# Fitting a minibinder to a Patescibacteria four-helix bundle

The target is a four-helix bundle protein from the Patescibacteria group. Its site combines the N-terminal segment, a middle loop with its flanking helices, and the C-terminal end.

Target sequence: MTVQTYKDLIAWQKSMELVTEIYTLTTLLPRDEIYGLSSQMKRAAVSIPSNIAEGFRRNHKLEQIQFYAIAYGSGAELETQTEICKKLGFLTSDQLQKAASLLDEVMRMLNKLSNLN

Starting minibinder, 69 residues: MTFVERAFEAFDEAVDRAAAENDGDDEVSEELSELREDAREVFADVDDDEDEAEFLRQVLIWMVEQMAQ

This is the structural model for those sequences.
Amino acid sequence: MTVQTYKDLIAWQKSMELVTEIYTLTTLLPRDEIYGLSSQMKRAAVSIPSNIAEGFRRNHKLEQIQFYAIAYGSGAELETQTEICKKLGFLTSDQLQKAASLLDEVMRMLNKLSNLN
Amino acid sequence: MTFVERAFEAFDEAVDRAAAENDGDDEVSEELSELREDAREVFADVDDDEDEAEFLRQVLIWMVEQMAQ
């Protein structure tokens, strides 16, 4: 099966699902967080599939890996932000279950590529 | 055959094809050889998860195709 576009990548597809889940979850945060955690979480979530797509479009292995590493870093940022939401009582573990599962899958995939150097 | 084994086999076949198509190009041949060695190490460290194996197959075959252009 030949990959023709970044939209064929499983990690891209799952990270897009993660984005939609994060956008839904951030509507549950206090209004005071519109320019705080809500904005930061959405930005970190969108960065993941954006950098996967950018890496895919590079012609050279090292450039591709660099973008996948940026996506991985954004995933770690988002993971920390979801933990903050739990500690502050903004979201419960049950509410975060789907996002946490999707994020874990994407992060495992991206981490494996770091060994190509 | 496991998901990881099938994914690596597909990648390895893509490398063989690219190498044959670029026989005589020492730079491409060396890049393909290096990628195969790196990929072997990556696949050795992967649990047998279907999605992880498929993602690695997708990315690594794409890298082979870019090298062969």

All structures and outcomes here are predictions, with no measured affinity behind them. Each trial makes one or more swaps in the best design so far and is judged against it. Initially, the binder docks mainly through helix 3, helped by helix 2 and the loop between them.

## The ends of helix 3 and the adjoining loop

Trial 1 is Gln66→Glu, and it is predicted to be tolerated. Both side chains only graze target Asn59, so the added charge seems to find no partner. Gln66 stays.

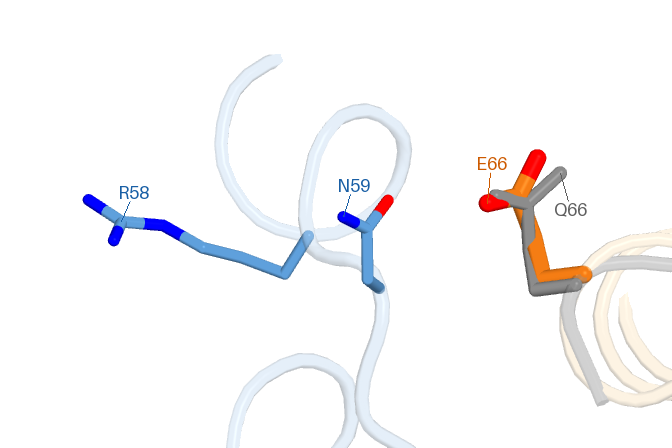
Gln66→Glu near target Arg58 and Asn59, with the old side chain gray, the new one orange and target residues blue. Each close-up shows one of several predicted models, with close polar atoms joined by dashes; the discussion ignores those that don't recur across predictions.

For Asp51→Pro, trial 2, the predicted effect is neutral. Binder Asp51 rests against target Ile10 and forms a salt bridge with Lys14, but also lies near the target's negative Glu105. Proline merely brushes these residues, so losing the attraction may be offset by losing the repulsion. Binder Asp45 also gains a salt bridge to target Lys112. The swap is not kept.

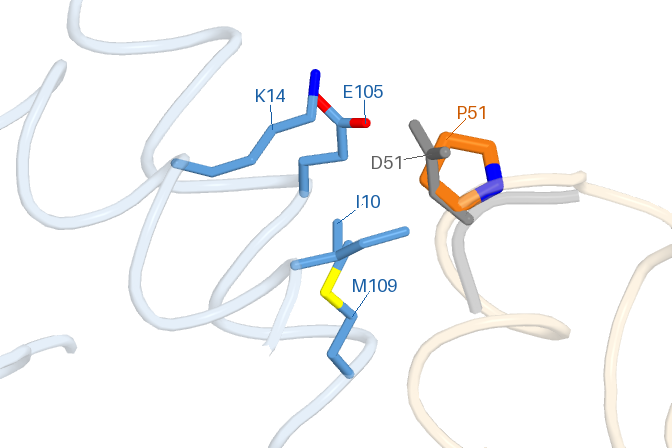
Asp51→Pro beside target Ile10, Lys14, Glu105 and Met109.

Trial 3, Asp51→Pro/Arg57→Ala/Gln58→Arg, is computed to be strongly unfavorable and is dropped. Originally, binder Arg57 hydrogen-bonds to the target backbone at Met1, as binder Gln58 does at Asp8 and Ile10. The variant docks differently: Pro51 meets target Tyr72 and Ala76, Arg58 reaches target Asn111 and Leu116, and Ala57 has no lasting partner. Since proline alone is tolerated, losing those backbone bonds is a likely cause.

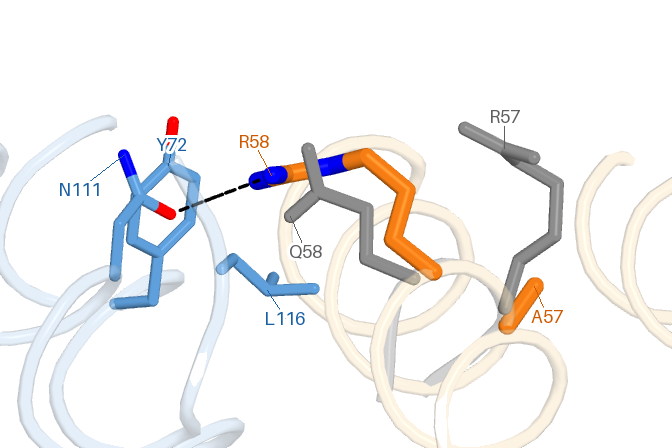
Gln58→Arg and Arg57→Ala with target Tyr72, Asn111 and Leu116, the old binder laid onto the new pose.

Trial 4 makes Asp51→Tyr, with a negative predicted effect, so aspartate remains. Tyrosine lies against target Ile10, Lys14 and Glu105 without the salt bridge. Proline loses that bridge harmlessly, which suggests the trouble is a bulky ring among charged neighbors.

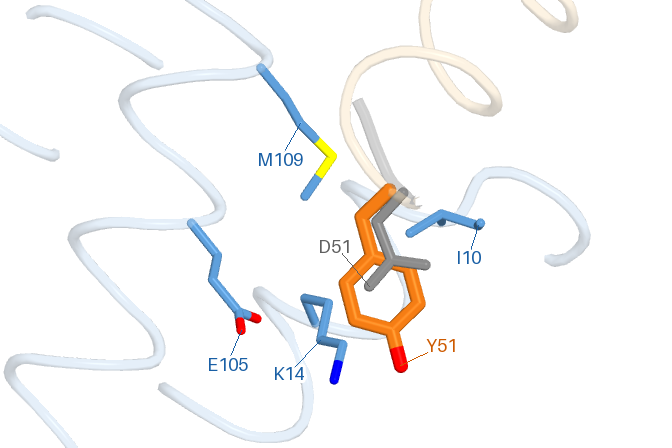
Asp51→Tyr with target Ile10, Lys14, Glu105 and Met109.

Asp45→Trp/Val46→Tyr/Met63→Ile, trial 5, is predicted to be severely damaging and is discarded. Beforehand, binder Asp45 and Val46 meet target Lys112, while binder Met63 touches target Lys61, Gln64 and Leu116. The variant cannot be placed reliably, so contacts cannot say which swap is responsible.

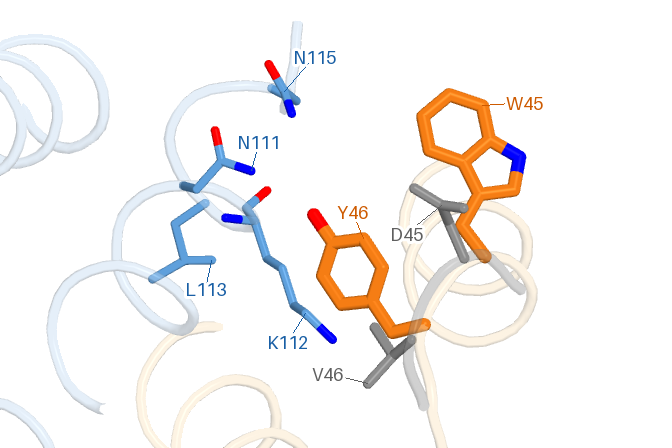
Val46→Tyr and Asp45→Trp near target Asn111, Lys112, Leu113 and Asn115.

## Around target Phe56, Lys112 and Ile10

In trial 6, Trp62→Val is computed to be favorable and gives the new best design so far. Tryptophan leans on target Phe56 and hydrogen-bonds to its backbone. Valine gives up that bond but touches both Val3 and Phe56 of the target, and binder Gln66 gains hydrogen bonds to target Gln64 and the Arg58 backbone. The smaller side chain may let this end of the helix settle closer.

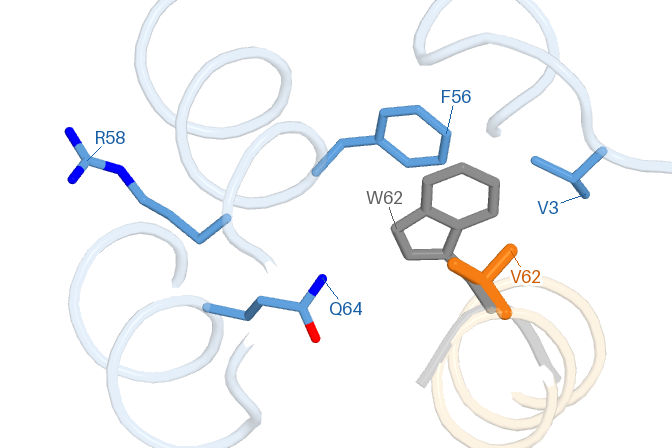
Trp62→Val among target Val3, Phe56, Arg58 and Gln64.

Trial 7 tries Val46→Ile in the binder's loop. The predicted effect is positive, and the swap is carried forward. Either residue sits against target Lys112, so the local contact does not explain the gain. Packing shifts elsewhere: for example, binder Phe55 picks up target Ile10 and Leu110, while binder Met63 leaves target Leu116.

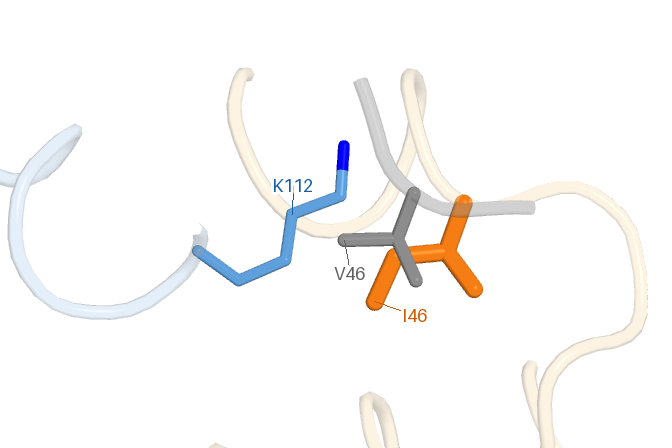
Val46→Ile next to target Lys112.

Trial 8 combines Asp38→Lys/Phe55→Asn/Gln66→Arg and is predicted to be advantageous, so all three are kept. Binder Phe55 occupies a hydrophobic patch that includes target Leu9, Met109, Leu110 and Leu113. Asparagine covers less of it but hydrogen-bonds to the backbone of target Ile10 and Ala11. A small amide is well suited to such exposed backbone groups.

Binder Arg66 keeps the bond to the target's Arg58 backbone and trades Gln64 for the Phe56 backbone. Binder position 38, originally salt-bridged to target Lys61, touches target Asn117 both before and after this swap. The new backbone bonds plausibly help, but no swap can be credited alone.

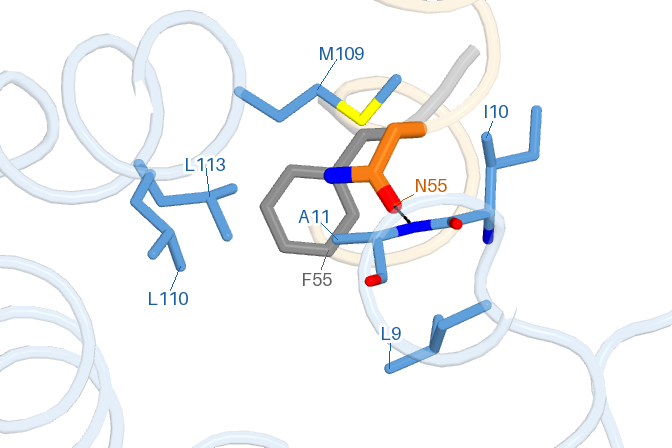
Phe55→Asn with target Leu9, Ile10, Ala11, Met109, Leu110 and Leu113.

## The acidic loop and its neighbors

With Leu35→Lys/Asp49→Ile/Asp51→Leu in trial 9, the predicted effect is strongly negative, and none is retained. Binder Leu35 only skims target Lys61, whereas the aspartates form salt bridges with target Arg108 and Lys14. No dependable docking emerges for the variant. Removing both acids opposite a basic surface may be the cost, though the added lysine could contribute.

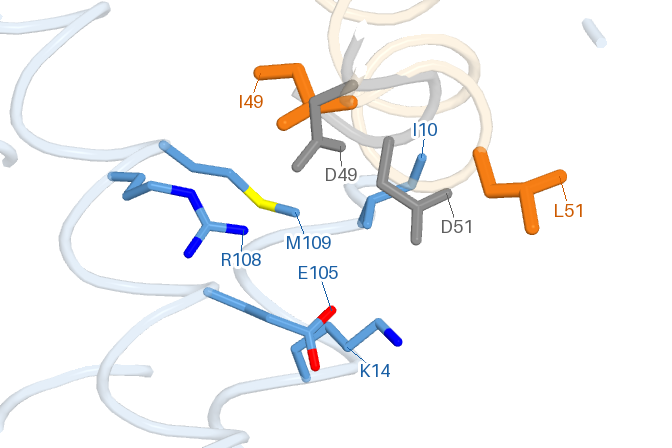
Asp51→Leu and Asp49→Ile near target Ile10, Lys14 and Arg108, the variant laid onto the earlier design's pose.

Trial 10, Asp45→Tyr/Ile46→Trp/Asn55→Tyr, is computed to be highly unfavorable and is set aside. Binder Tyr45 loses the aspartate's salt bridge to target Lys112, although Trp46 still touches that lysine. Binder Tyr55 contacts target Ile10 and Met109 without asparagine's backbone bonds, and binder Asp49 loses its bridge to target Arg108. Together, the rings appear to displace polar contacts that their packing cannot replace.

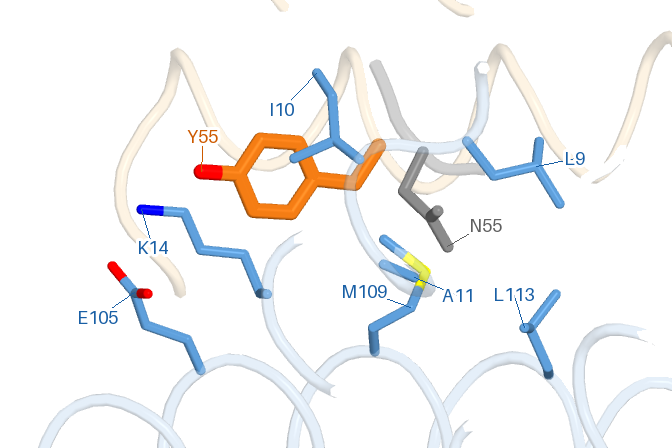
Asn55→Tyr with target residues including Ile10, Ala11 and Met109.

Ile61→Val, in trial 11, makes no appreciable predicted difference. Neither side chain keeps in contact with the target, which probably explains why. The best design so far is unchanged.

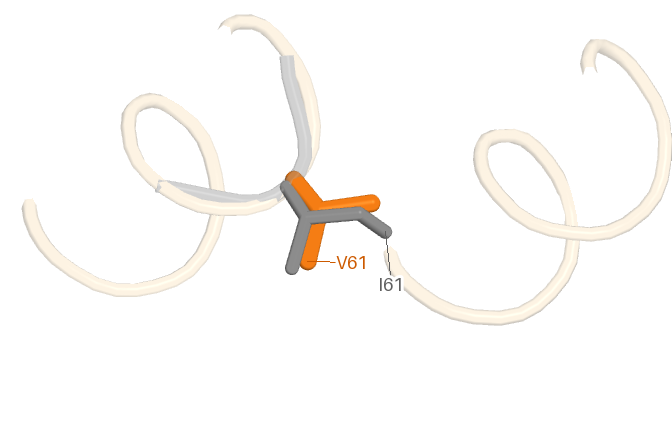
Ile61→Val, with no target residue close enough to draw.

Trial 12 is the reversal Ile46→Val, which is predicted to be tolerated. Contact with target Lys112 persists. Isoleucine stays, but its earlier advantage apparently depends on the surrounding sequence, which has since changed.

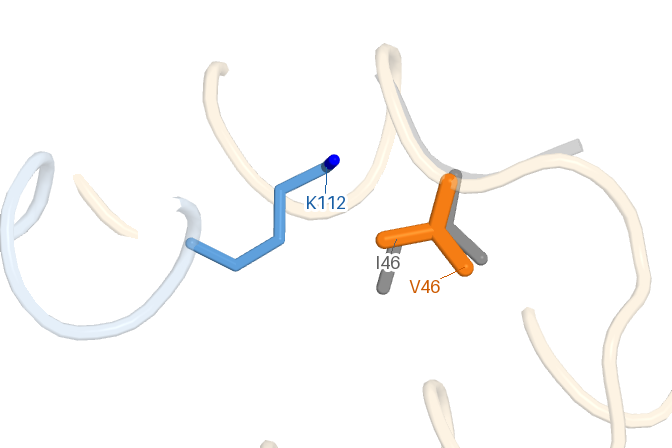
Ile46→Val next to target Lys112.

In trial 13, Glu52→Asp is computed to be neutral and is not adopted. Glutamate forms salt bridges with target Arg108 and Lys112, while the shorter aspartate reaches only Lys112. That may suffice because binder Asp49 already pairs with the arginine.

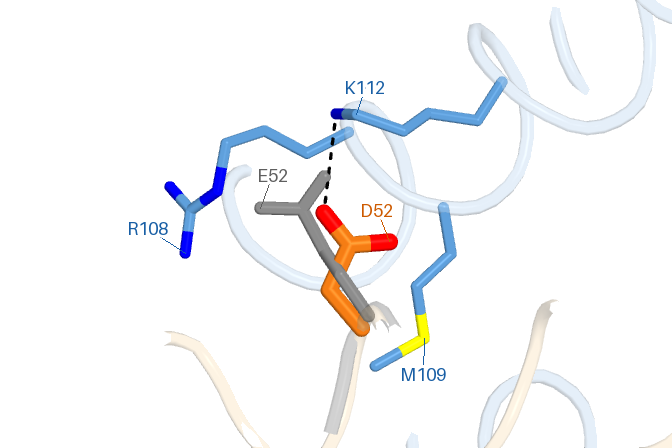
Glu52→Asp facing target Arg108, Met109 and Lys112.

## Along the target's C-terminal helix

Trial 14 brings Val42→Leu/Leu60→Thr/Ile61→Val. The predicted effect is positive, and all three are carried forward. Binder position 42 still lies against target Lys112, Asn115 and Leu116, position 60 still meets that leucine, and position 61 remains unengaged. Binder Val59 gains contact with target Leu9. A larger side chain at 42 and a smaller one at 60 may fit better around target Leu116, but their contributions are not separated.

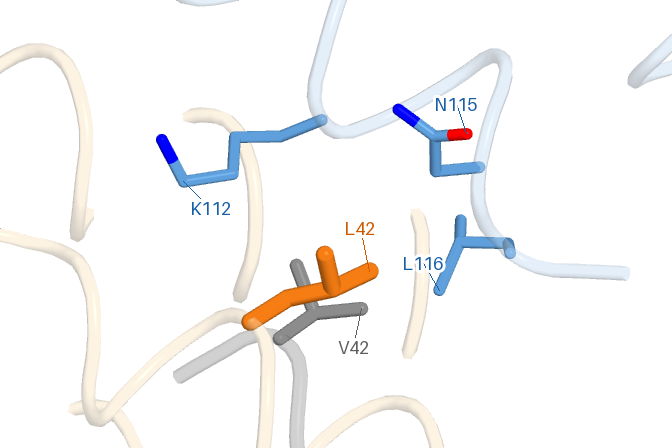
Val42→Leu against target Lys112, Asn115 and Leu116.

Lys38→Tyr/Glu54→Tyr/Val62→Tyr, trial 15, is predicted to be very damaging and is rejected. Before the swaps, binder Lys38 touches target Asn115 and Leu116, Glu54 touches target Ile10, and Val62 touches target Val3 and Phe56. The variant's placement is too uncertain to interpret. Crowding at 62 would agree with valine's advantage over tryptophan, but any of the tyrosines could be at fault.

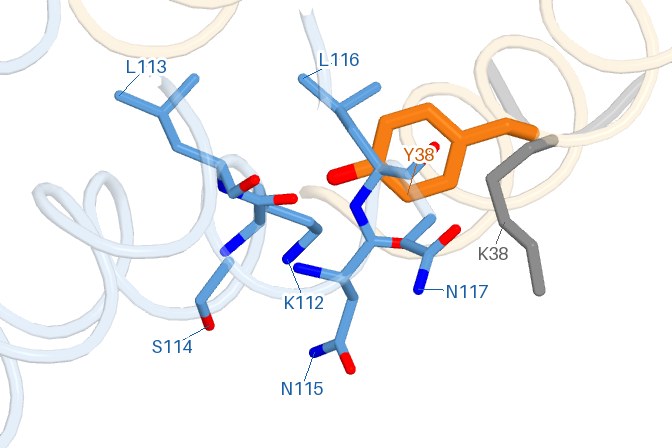
Lys38→Tyr near target Asn115, Leu116 and Asn117, the variant laid onto the earlier design's pose.

Trial 16 tests Asp45→Trp alone, and the predicted effect is neutral, so aspartate stays. Tryptophan loses the salt bridge and hardly reaches target Lys112, while binder Glu52 gains packing against target Met109 and Lys112, perhaps compensating. This suggests Trp45 alone does not account for trial 5, although the background differs.

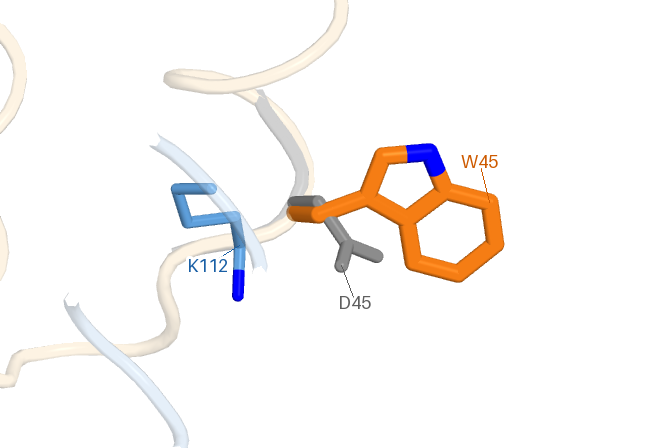
Asp45→Trp beside target Lys112.

## The interface as a whole

The overall best design comes from trial 14 and is computed to be far more favorable than the start, with a confidently modelled interface. It carries Asp38→Lys/Val42→Leu/Val46→Ile/Phe55→Asn/Leu60→Thr/Ile61→Val/Trp62→Val/Gln66→Arg.

Its sequence: MTFVERAFEAFDEAVDRAAAENDGDDEVSEELSELREKARELFADIDDDEDEAENLRQVTVVMVERMAQ

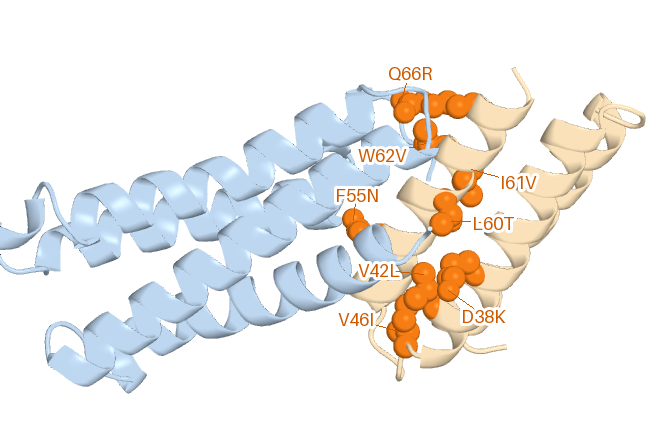
The whole final complex, target pale blue and binder pale orange, with side chains that differ from the start as orange spheres.

The predictions favor a helix 3 whose polar side chains hydrogen-bond to the target's backbone: binder Asn55, Arg57 and Gln58 along the N-terminal segment, and Arg66 at the middle loop. Between them, modest hydrophobic residues suit the site, with binder Val59 on target Leu9, Tyr68 and Leu113, and binder Val62 on target Val3 and Phe56. Binder Leu42, Leu56, Thr60 and Met63 gather around target Leu116.

They also favor an acidic patch, at binder positions 45, 49, 51 and 52, opposite target Lys14, Arg108 and Lys112, although some of its salt bridges are individually dispensable. They argue against tyrosine at binder position 51 and a large ring at 62. On the weaker evidence of combined swaps, they also discourage removing several acids together, replacing Arg57 and Gln58, or adding several aromatics at once.